# Fitting a nanobody to a Spo0A homolog

The target is the stage 0 sporulation protein A homolog from Natranaerobius. Its binding site poses a mixed chemical problem: hydrophobic side chains sit among charged ones, across both helices and loops. A binder has to cover the greasy surface without burying polar groups that lack a partner.

Target sequence: MKGRILVVDDQAGIRMLIKEVLELESHQVETVSTGEDFFNLLKQDDYDFMIVDLLLPGYAGSELLTELNKYASLSKAMVISGIGCPETREKVKKQGVADYMEKPFDLQTLKEKVQRSLEQITA

Starting nanobody (VHH): QVQLQESGGGLVQPGGSLRLSCAASGSISSIDGMGWYRQAPGKQREPVAISIDGVLEYYAEPVKGRFTISRDNAQNKVYLQMNSLKPEDTAVYYCWLLERGSDDASWGQGTQVTVSS

Here is the predicted structure of the unmutated complex.
């Protein structure tokens, strides 16, 4: 299943690799480096899925997800947690996100989780 | 301005091994990642192995299990151990570096790897 996916992560290398890998699977991928750009796009467009880094400058962990939920269902978001993030896996998953991964993560695993989540949304 | 210098290429028989090295120098701030691309005659440049902070090492399918990337972050170096080399691995191998905060990568001049009887 193809999906329109929005990725926010402040690391250019992560944005590049996620975009490259998911586009090989024929997904339409847009990446942004800041929370401001992320939310500006969400105000303008609909996305099938989102990949969200919790350690964005200017946002405290779960507060980012609370803000996101104003624009989109968290069941359409995968969260990536970096080293030093204070939020636990269980706490984040209780907010209703589709999936959760810790850095360092495996790109093949990310690709599989995205595909699985998109199949559930369209089913 | 970052300069990248590759070394370790050469001629090797099928089944042999080579170790490529790349050193980054110049005005280097924070590095997001380093890695290797290759370009075979008549083909487009393609990724081979990439090490990005926060991601497990990425390998192209044709090289999985045979090539191993490693980084020395203290010395701003990246290595590519290439085992069980095949004629289809023949290419110019380019070192690649991405600085944090930059959307444009830096590239080395390349080192020739030739796998032939």
């Amino acid at each position: 299943m193809k999906g329109r996916i929005l990725v926010v992560d402040d690391q250019a290398g992560i944005r590049m690799l996620i975009k490259e890998v998911l586009e090989l699977e024929s997904h339409q991928v847009e990446t942004v480096s800041t929370g401001e750009d992320f939310f500006n796009l969400l105000k303008q467009d609909d996305y099938d899925f989102m990949i969200v880094d919790l350690l964005l400058p200017g946002y405290a962990g779960s507060e980012l997800l609370t803000e996101l939920n104003k624009y989109a269902s968290l069941s359409k978001a995968m969260v990536i947690s970096g080293i030093g993030c204070p939020e636990t896996r269980e706490k984040v998953k209780k907010q209703g996100v589709a999936d959760y991964m810790e850095k360092p993560f495996d790109l093949q695993t990310l690709k599989e989780k995205v595909q699985r989540s998109l199949e559930q949304i369209t089913a | 301005q970052v300069q990248l210098q590759e070394s370790g290429g050469g001629l090797v028989q099928p089944g042999g091994s080579l170790r490529l090295s790349c050193a980054a120098s110049g005005s280097i701030s924070s590095i997001d990642g380093m890695g290797w691309y290759r370009q075979a005659p008549g083909k487009q440049r393609e990724p081979v192995a990439i090490s990005i902070d926060g991601v497990l090492e990425y390998y192209a399918e044709p090289v999985k299990g045979r090539f191993t990337i490693s980084r020395d972050n203290a010395q701003n170096k990246v290595y590519l151990q290439m085992n069980s080399l095949k004629p289809e691995d023949t290419a110019v191998y380019y070192c690649w570096l991405l600085e944090r905060g930059s959307d444009d990568a830096s590239w080395g001049q390349g080192t020739q790897v030739t796998v032939s009887s």

Nothing here is measured: all structures and effects on binding are computed predictions. Residues are numbered sequentially along each chain, not by an antibody scheme. Every replacement is in the binder, and each candidate is compared with the template, the best design so far.

## 1. G54W, V55K and Y58M

Predicted binding after G54W, V55K and Y58M deteriorates sharply. In the template's CDR2, G54 forms a backbone hydrogen bond with target F105, while V55 and Y58 cover target I14, V21, F105 and L107. The candidate cannot be placed reliably. A lysine amid hydrophobic residues is a plausible cause, but the replacements cannot be judged separately, and none is kept.

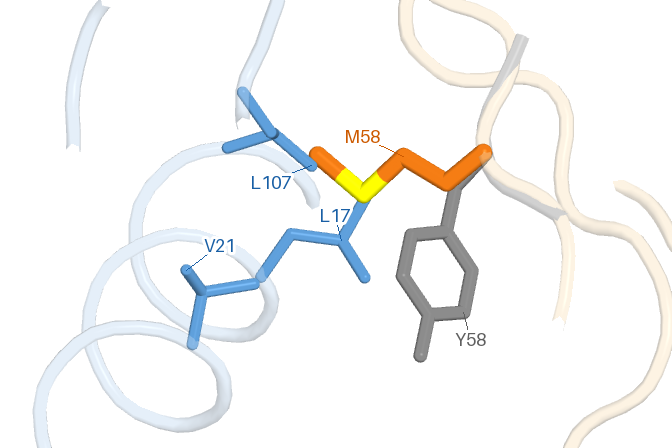
Y58M laid onto the template's pose near target L17, V21 and L107, with the old side chain gray, the new one orange and target residues blue. These views use one predicted model apiece and draw its polar contacts as dashes; the text counts only contacts that most of the models share.

## 2. D32N

Following D32N, the modelled complex shows impaired binding. D32 in CDR1 hydrogen-bonds to target Q11 and the backbone of target G13. Asparagine keeps the size and removes the charge, but without a dependable pose the cause of the loss remains unclear. D32 stays.

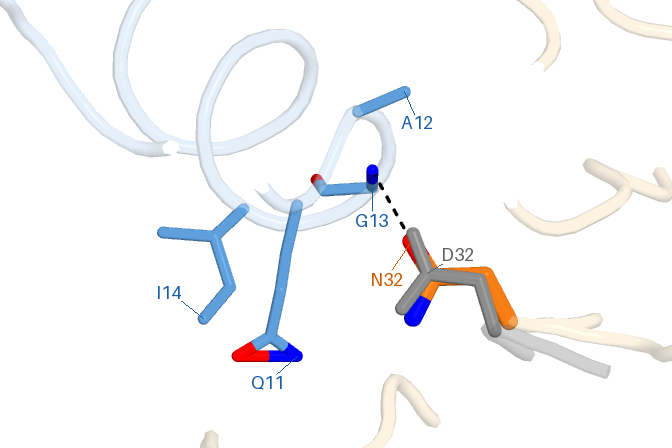
D32N beside target Q11, A12, G13 and I14.

## 3. V55T

The expected effect of V55T on affinity is detrimental. V55 nestles against target I14, F105 and L107, whereas threonine only grazes target I83 in a shifted pose. Binder K64 gains a salt bridge to target D106, but hydrogen bonds to target Q11 and F105 disappear. A hydroxyl probably suits this greasy patch poorly, and valine is retained.

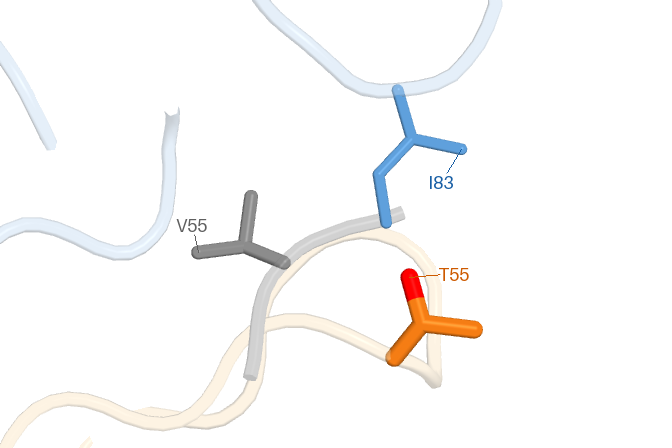
V55T near target I83, with the old binder laid onto the new pose.

## 4. L56M

Here is the prediction for L56M: binding deteriorates. L56 in CDR2 lies along target P104, F105 and D106 and bonds to the F105 backbone. Methionine keeps only the packing against F105, and binder D32 and G54 each lose a hydrogen bond. Branched leucine may brace the loop better than a flexible chain. L56 stays.

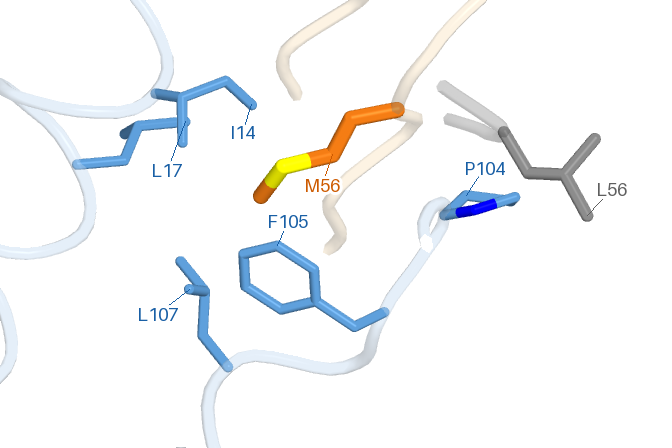
L56M among target I14, L17, P104, F105 and L107, with the old binder laid onto the new pose.

## 5. D32Y, V55M and W96T

The computed outcome of D32Y, V55M and W96T for target engagement is a large loss. They alter the polar contact at D32, the hydrophobic contact at V55 and the CDR3 tryptophan resting on target M16. No trustworthy pose emerges to show which matters most, and all are discarded.

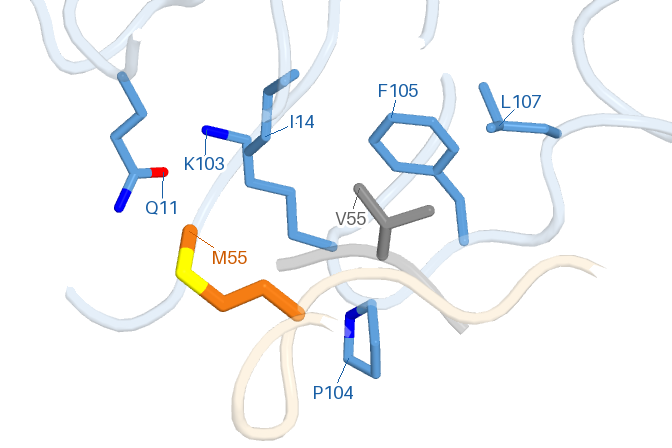
V55M near target I14, K103, F105 and L107.

## 6. D53Y

Modelled binding after D53Y deteriorates greatly. D53 in CDR2 bonds to target Q11 through its backbone, which tyrosine could in principle also do. The candidate's placement is uncertain, so the contacts do not explain the result. The template stands.

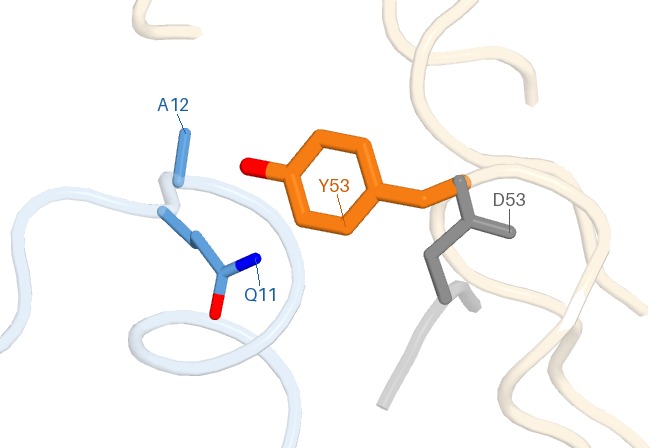
D53Y beside target Q11 and A12.

## 7. I52L

Following I52L, the complex shows improved predicted binding. I52 in CDR2 touches target G13 and L17, and leucine keeps both while reaching I14. Moving the branch point outward seems to fit this helix better, even though binder D32 loses its hydrogen bonds. This candidate becomes the template.

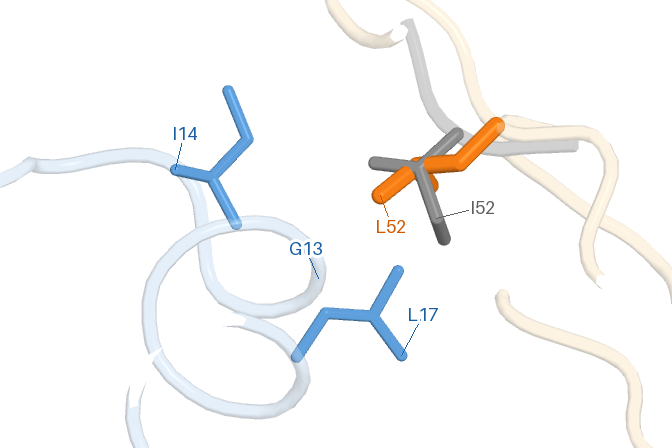
I52L against target G13, I14 and L17.

## 8. G54R

The effect of G54R on affinity is predicted to be detrimental. Glycine's backbone bond to target F105 gives way to contact between arginine and target K103. Neighboring positive charges, or the loss of glycine's flexibility, may be responsible. G54 stays.

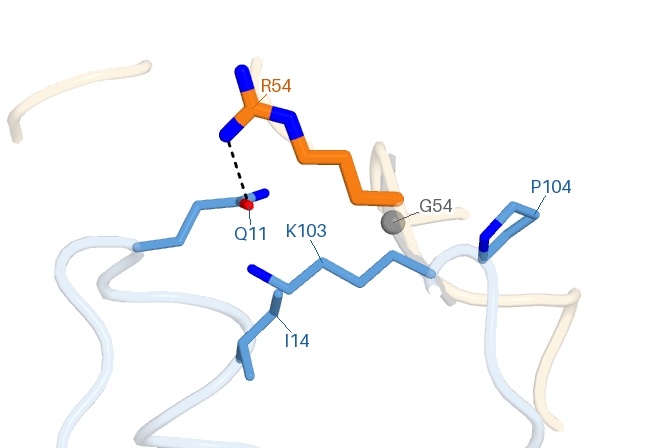
G54R near target Q11, I14, K103 and P104.

## 9. Y58S

The takeaway for Y58S is that computed binding deteriorates steeply. In this template, Y58 spans target V21, L107 and Q108. Serine keeps L107 and hydrogen-bonds to the target F105 backbone, which apparently cannot make up for the missing ring. Tyrosine is retained.

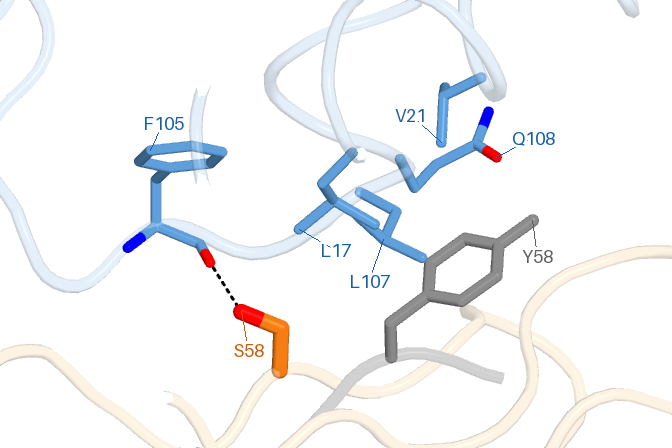
Y58S near target V21, F105, L107 and Q108.

## 10. V55F, Y58A and D103N

For V55F, Y58A and D103N, the predicted outcome is a large loss of engagement. They enlarge one hydrophobic contact residue, truncate another and neutralize the CDR3 partner of target R15. No reliable complex results, so the blame cannot be divided. None is carried forward.

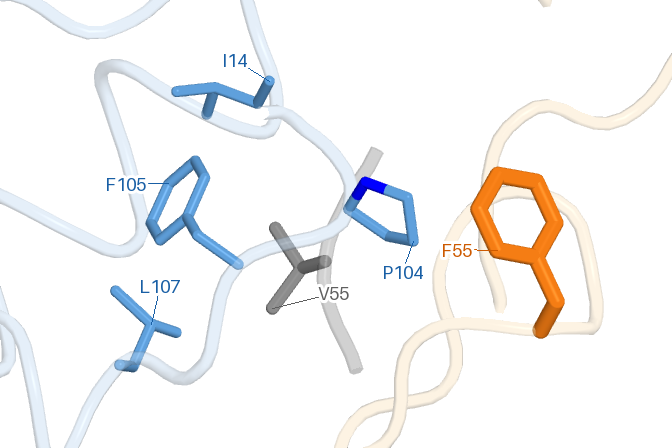
V55F laid onto the template's pose near target I14, P104, F105 and L107.

## 11. Y58L

Binding after Y58L is expected to deteriorate severely. Tyrosine's contacts with target V21, L107 and Q108 give way to an uncertain pose. Since both serine and leucine fare badly, the position probably needs the reach or flat face of a ring, beyond simple hydrophobicity. Y58 stays.

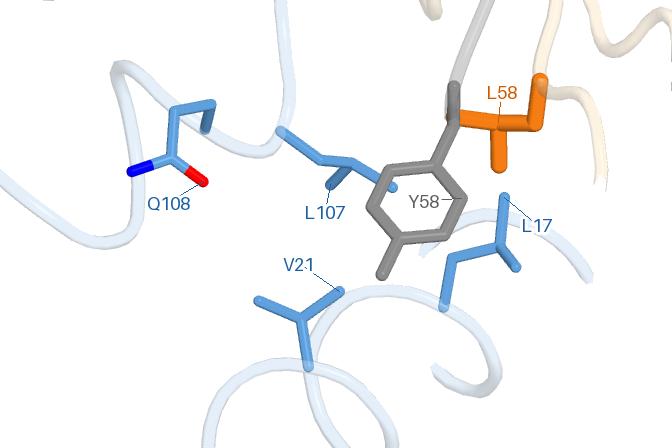
Y58L near target L17, V21, L107 and Q108.

## 12. L52F

Following L52F, the modelled complex shows greatly impaired binding. Phenylalanine keeps target G13 and I14 but loses L17. The pose shifts, bringing binder P47 and Y58 onto target L17 in place of I50, and separating G54 and V55 from target F105. The ring seems too bulky for a space that accepts isoleucine and favors leucine. L52 remains.

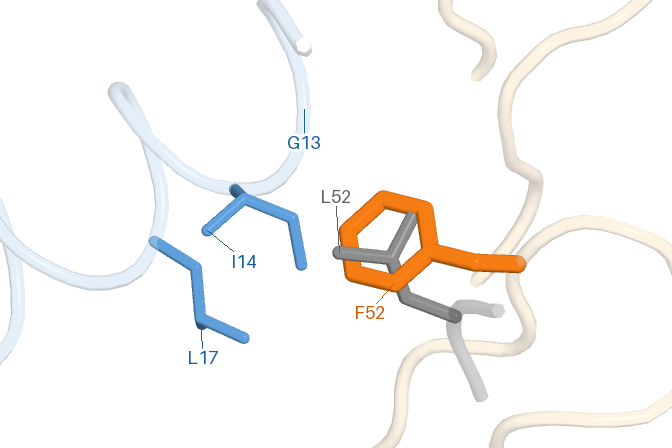
L52F beside target G13, I14 and L17.

## 13. D103Y

The computed effect of D103Y on affinity is strongly detrimental. D103 forms a salt bridge with target R15, which tyrosine merely brushes. The binder moves, gaining other contacts but losing those of I50 and L52 with target L17 and of G54 with target F105. The charge pair may help orient the nanobody. D103 is retained.

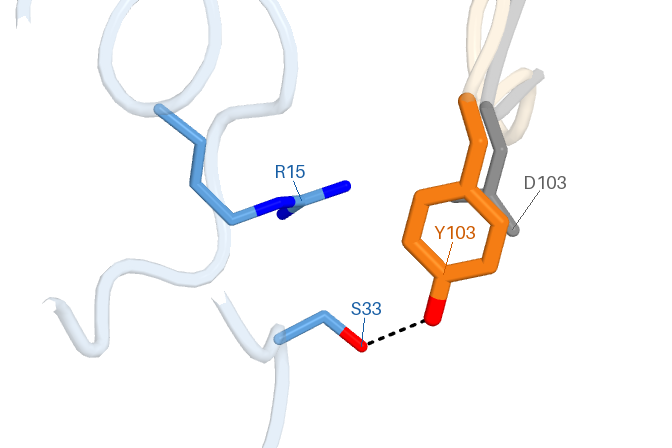
D103Y near target R15 and S33, with the old binder laid onto the new pose.

## 14. E57T

Here is the prediction for E57T: binding improves. E57 in CDR2 has no steady partner, whereas T57 makes backbone-to-backbone hydrogen bonds with target F105 and L107. Binder V55 takes over G54's bond to F105 while giving up its packing against F105 and L107. Binder L56 now reaches target L107, and P47 reaches target L24.

CDR2 appears to slide along the target loop. Threonine's preference for an extended backbone could help, as could removing a negative charge near target D106. This candidate becomes the template.

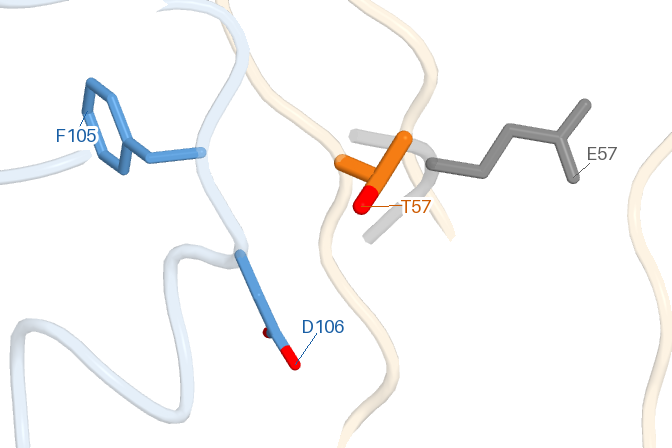
E57T beside target F105 and D106.

## 15. L98F

The modelled outcome of L98F for target engagement is essentially no change. L98 in CDR3 only skims target G13 and M16, while phenylalanine settles against both and A12. Binder A105 and W107 also reach M16, but the D103 salt bridge to target R15 is lost. Gains and losses may cancel, and L98 stays.

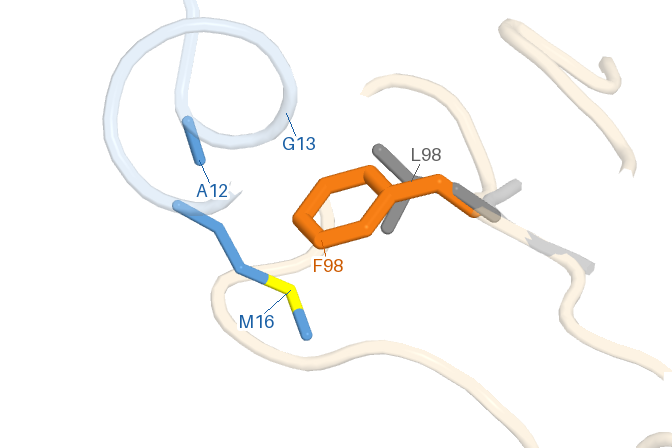
L98F against target A12, G13 and M16.

## 16. T57W, S102H and D103E

Predicted binding after T57W, S102H and D103E improves. W57 keeps threonine's backbone bonds and adds packing against target P104, F105 and D106. In CDR3, H102 has only glancing contact with target A12, as serine does, and E103 preserves the salt bridge to target R15. The added tryptophan surface is a possible explanation, but no candidate isolates it. All three enter the template.

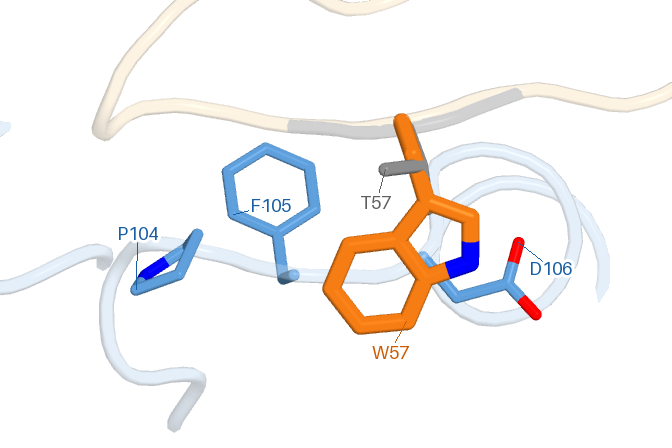
T57W beside target P104, F105 and D106.

## 17. V55I

Following V55I, the complex shows about the same predicted binding. Isoleucine retains valine's contacts with target I14 and K103 and its backbone bond to F105, and also touches target Q11. The extra carbon seems tolerated without clear benefit, so V55 stays.

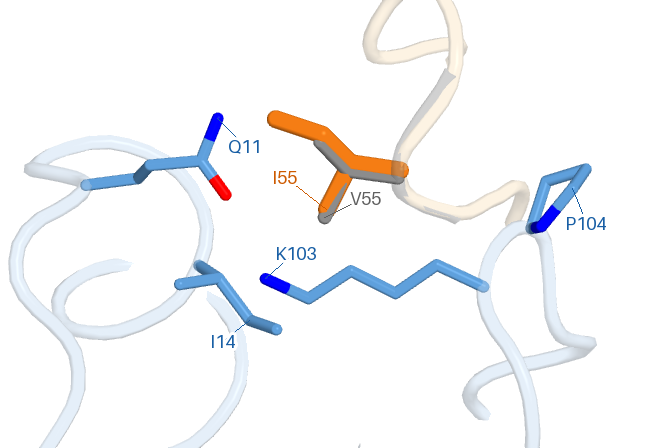
V55I near target Q11, I14, K103 and P104.

## The resulting design

The best design carries I52L, E57W, S102H and D103E. It is predicted to bind far better than the starting nanobody, and its interface is modelled with confidence.

Final sequence: QVQLQESGGGLVQPGGSLRLSCAASGSISSIDGMGWYRQAPGKQREPVAISLDGVLWYYAEPVKGRFTISRDNAQNKVYLQMNSLKPEDTAVYYCWLLERGHEDASWGQGTQVTVSS

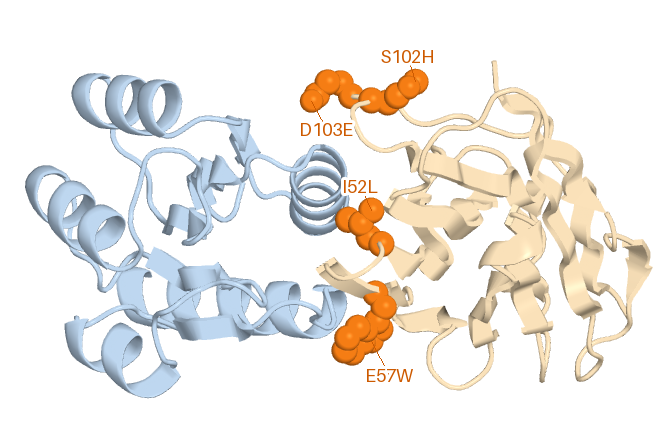
The final complex, with the target pale blue, the binder pale orange and side chains that differ from the start as orange spheres.

## What this target wants

The predictions favor a hydrophobic CDR2 that covers target I14, L17, V21, F105 and L107 while pairing its backbone with F105 and L107. They prefer leucine at binder positions 52 and 56, glycine at 54, valine or isoleucine at 55, and tyrosine at 58. Position 57 pairs with the target backbone as either threonine or tryptophan, with tryptophan also covering the loop.

Around this core, they favor an acidic residue at binder position 103 facing target R15. In the final model, binder W96 covers target M16 and L17, and framework residues Y37, E61 and K64 make polar contacts with target E20, Q108 and D106, respectively, although none of these is tested alone.

The predictions argue against a bulky ring at 52, arginine at 54, a polar side chain at 55, methionine at 56 and a smaller residue at 58. They also disfavor D32N, D53Y and D103Y. New contacts alone do not ensure a better prediction, especially when they come with a shift that loosens CDR2's hold on the target's F105 loop.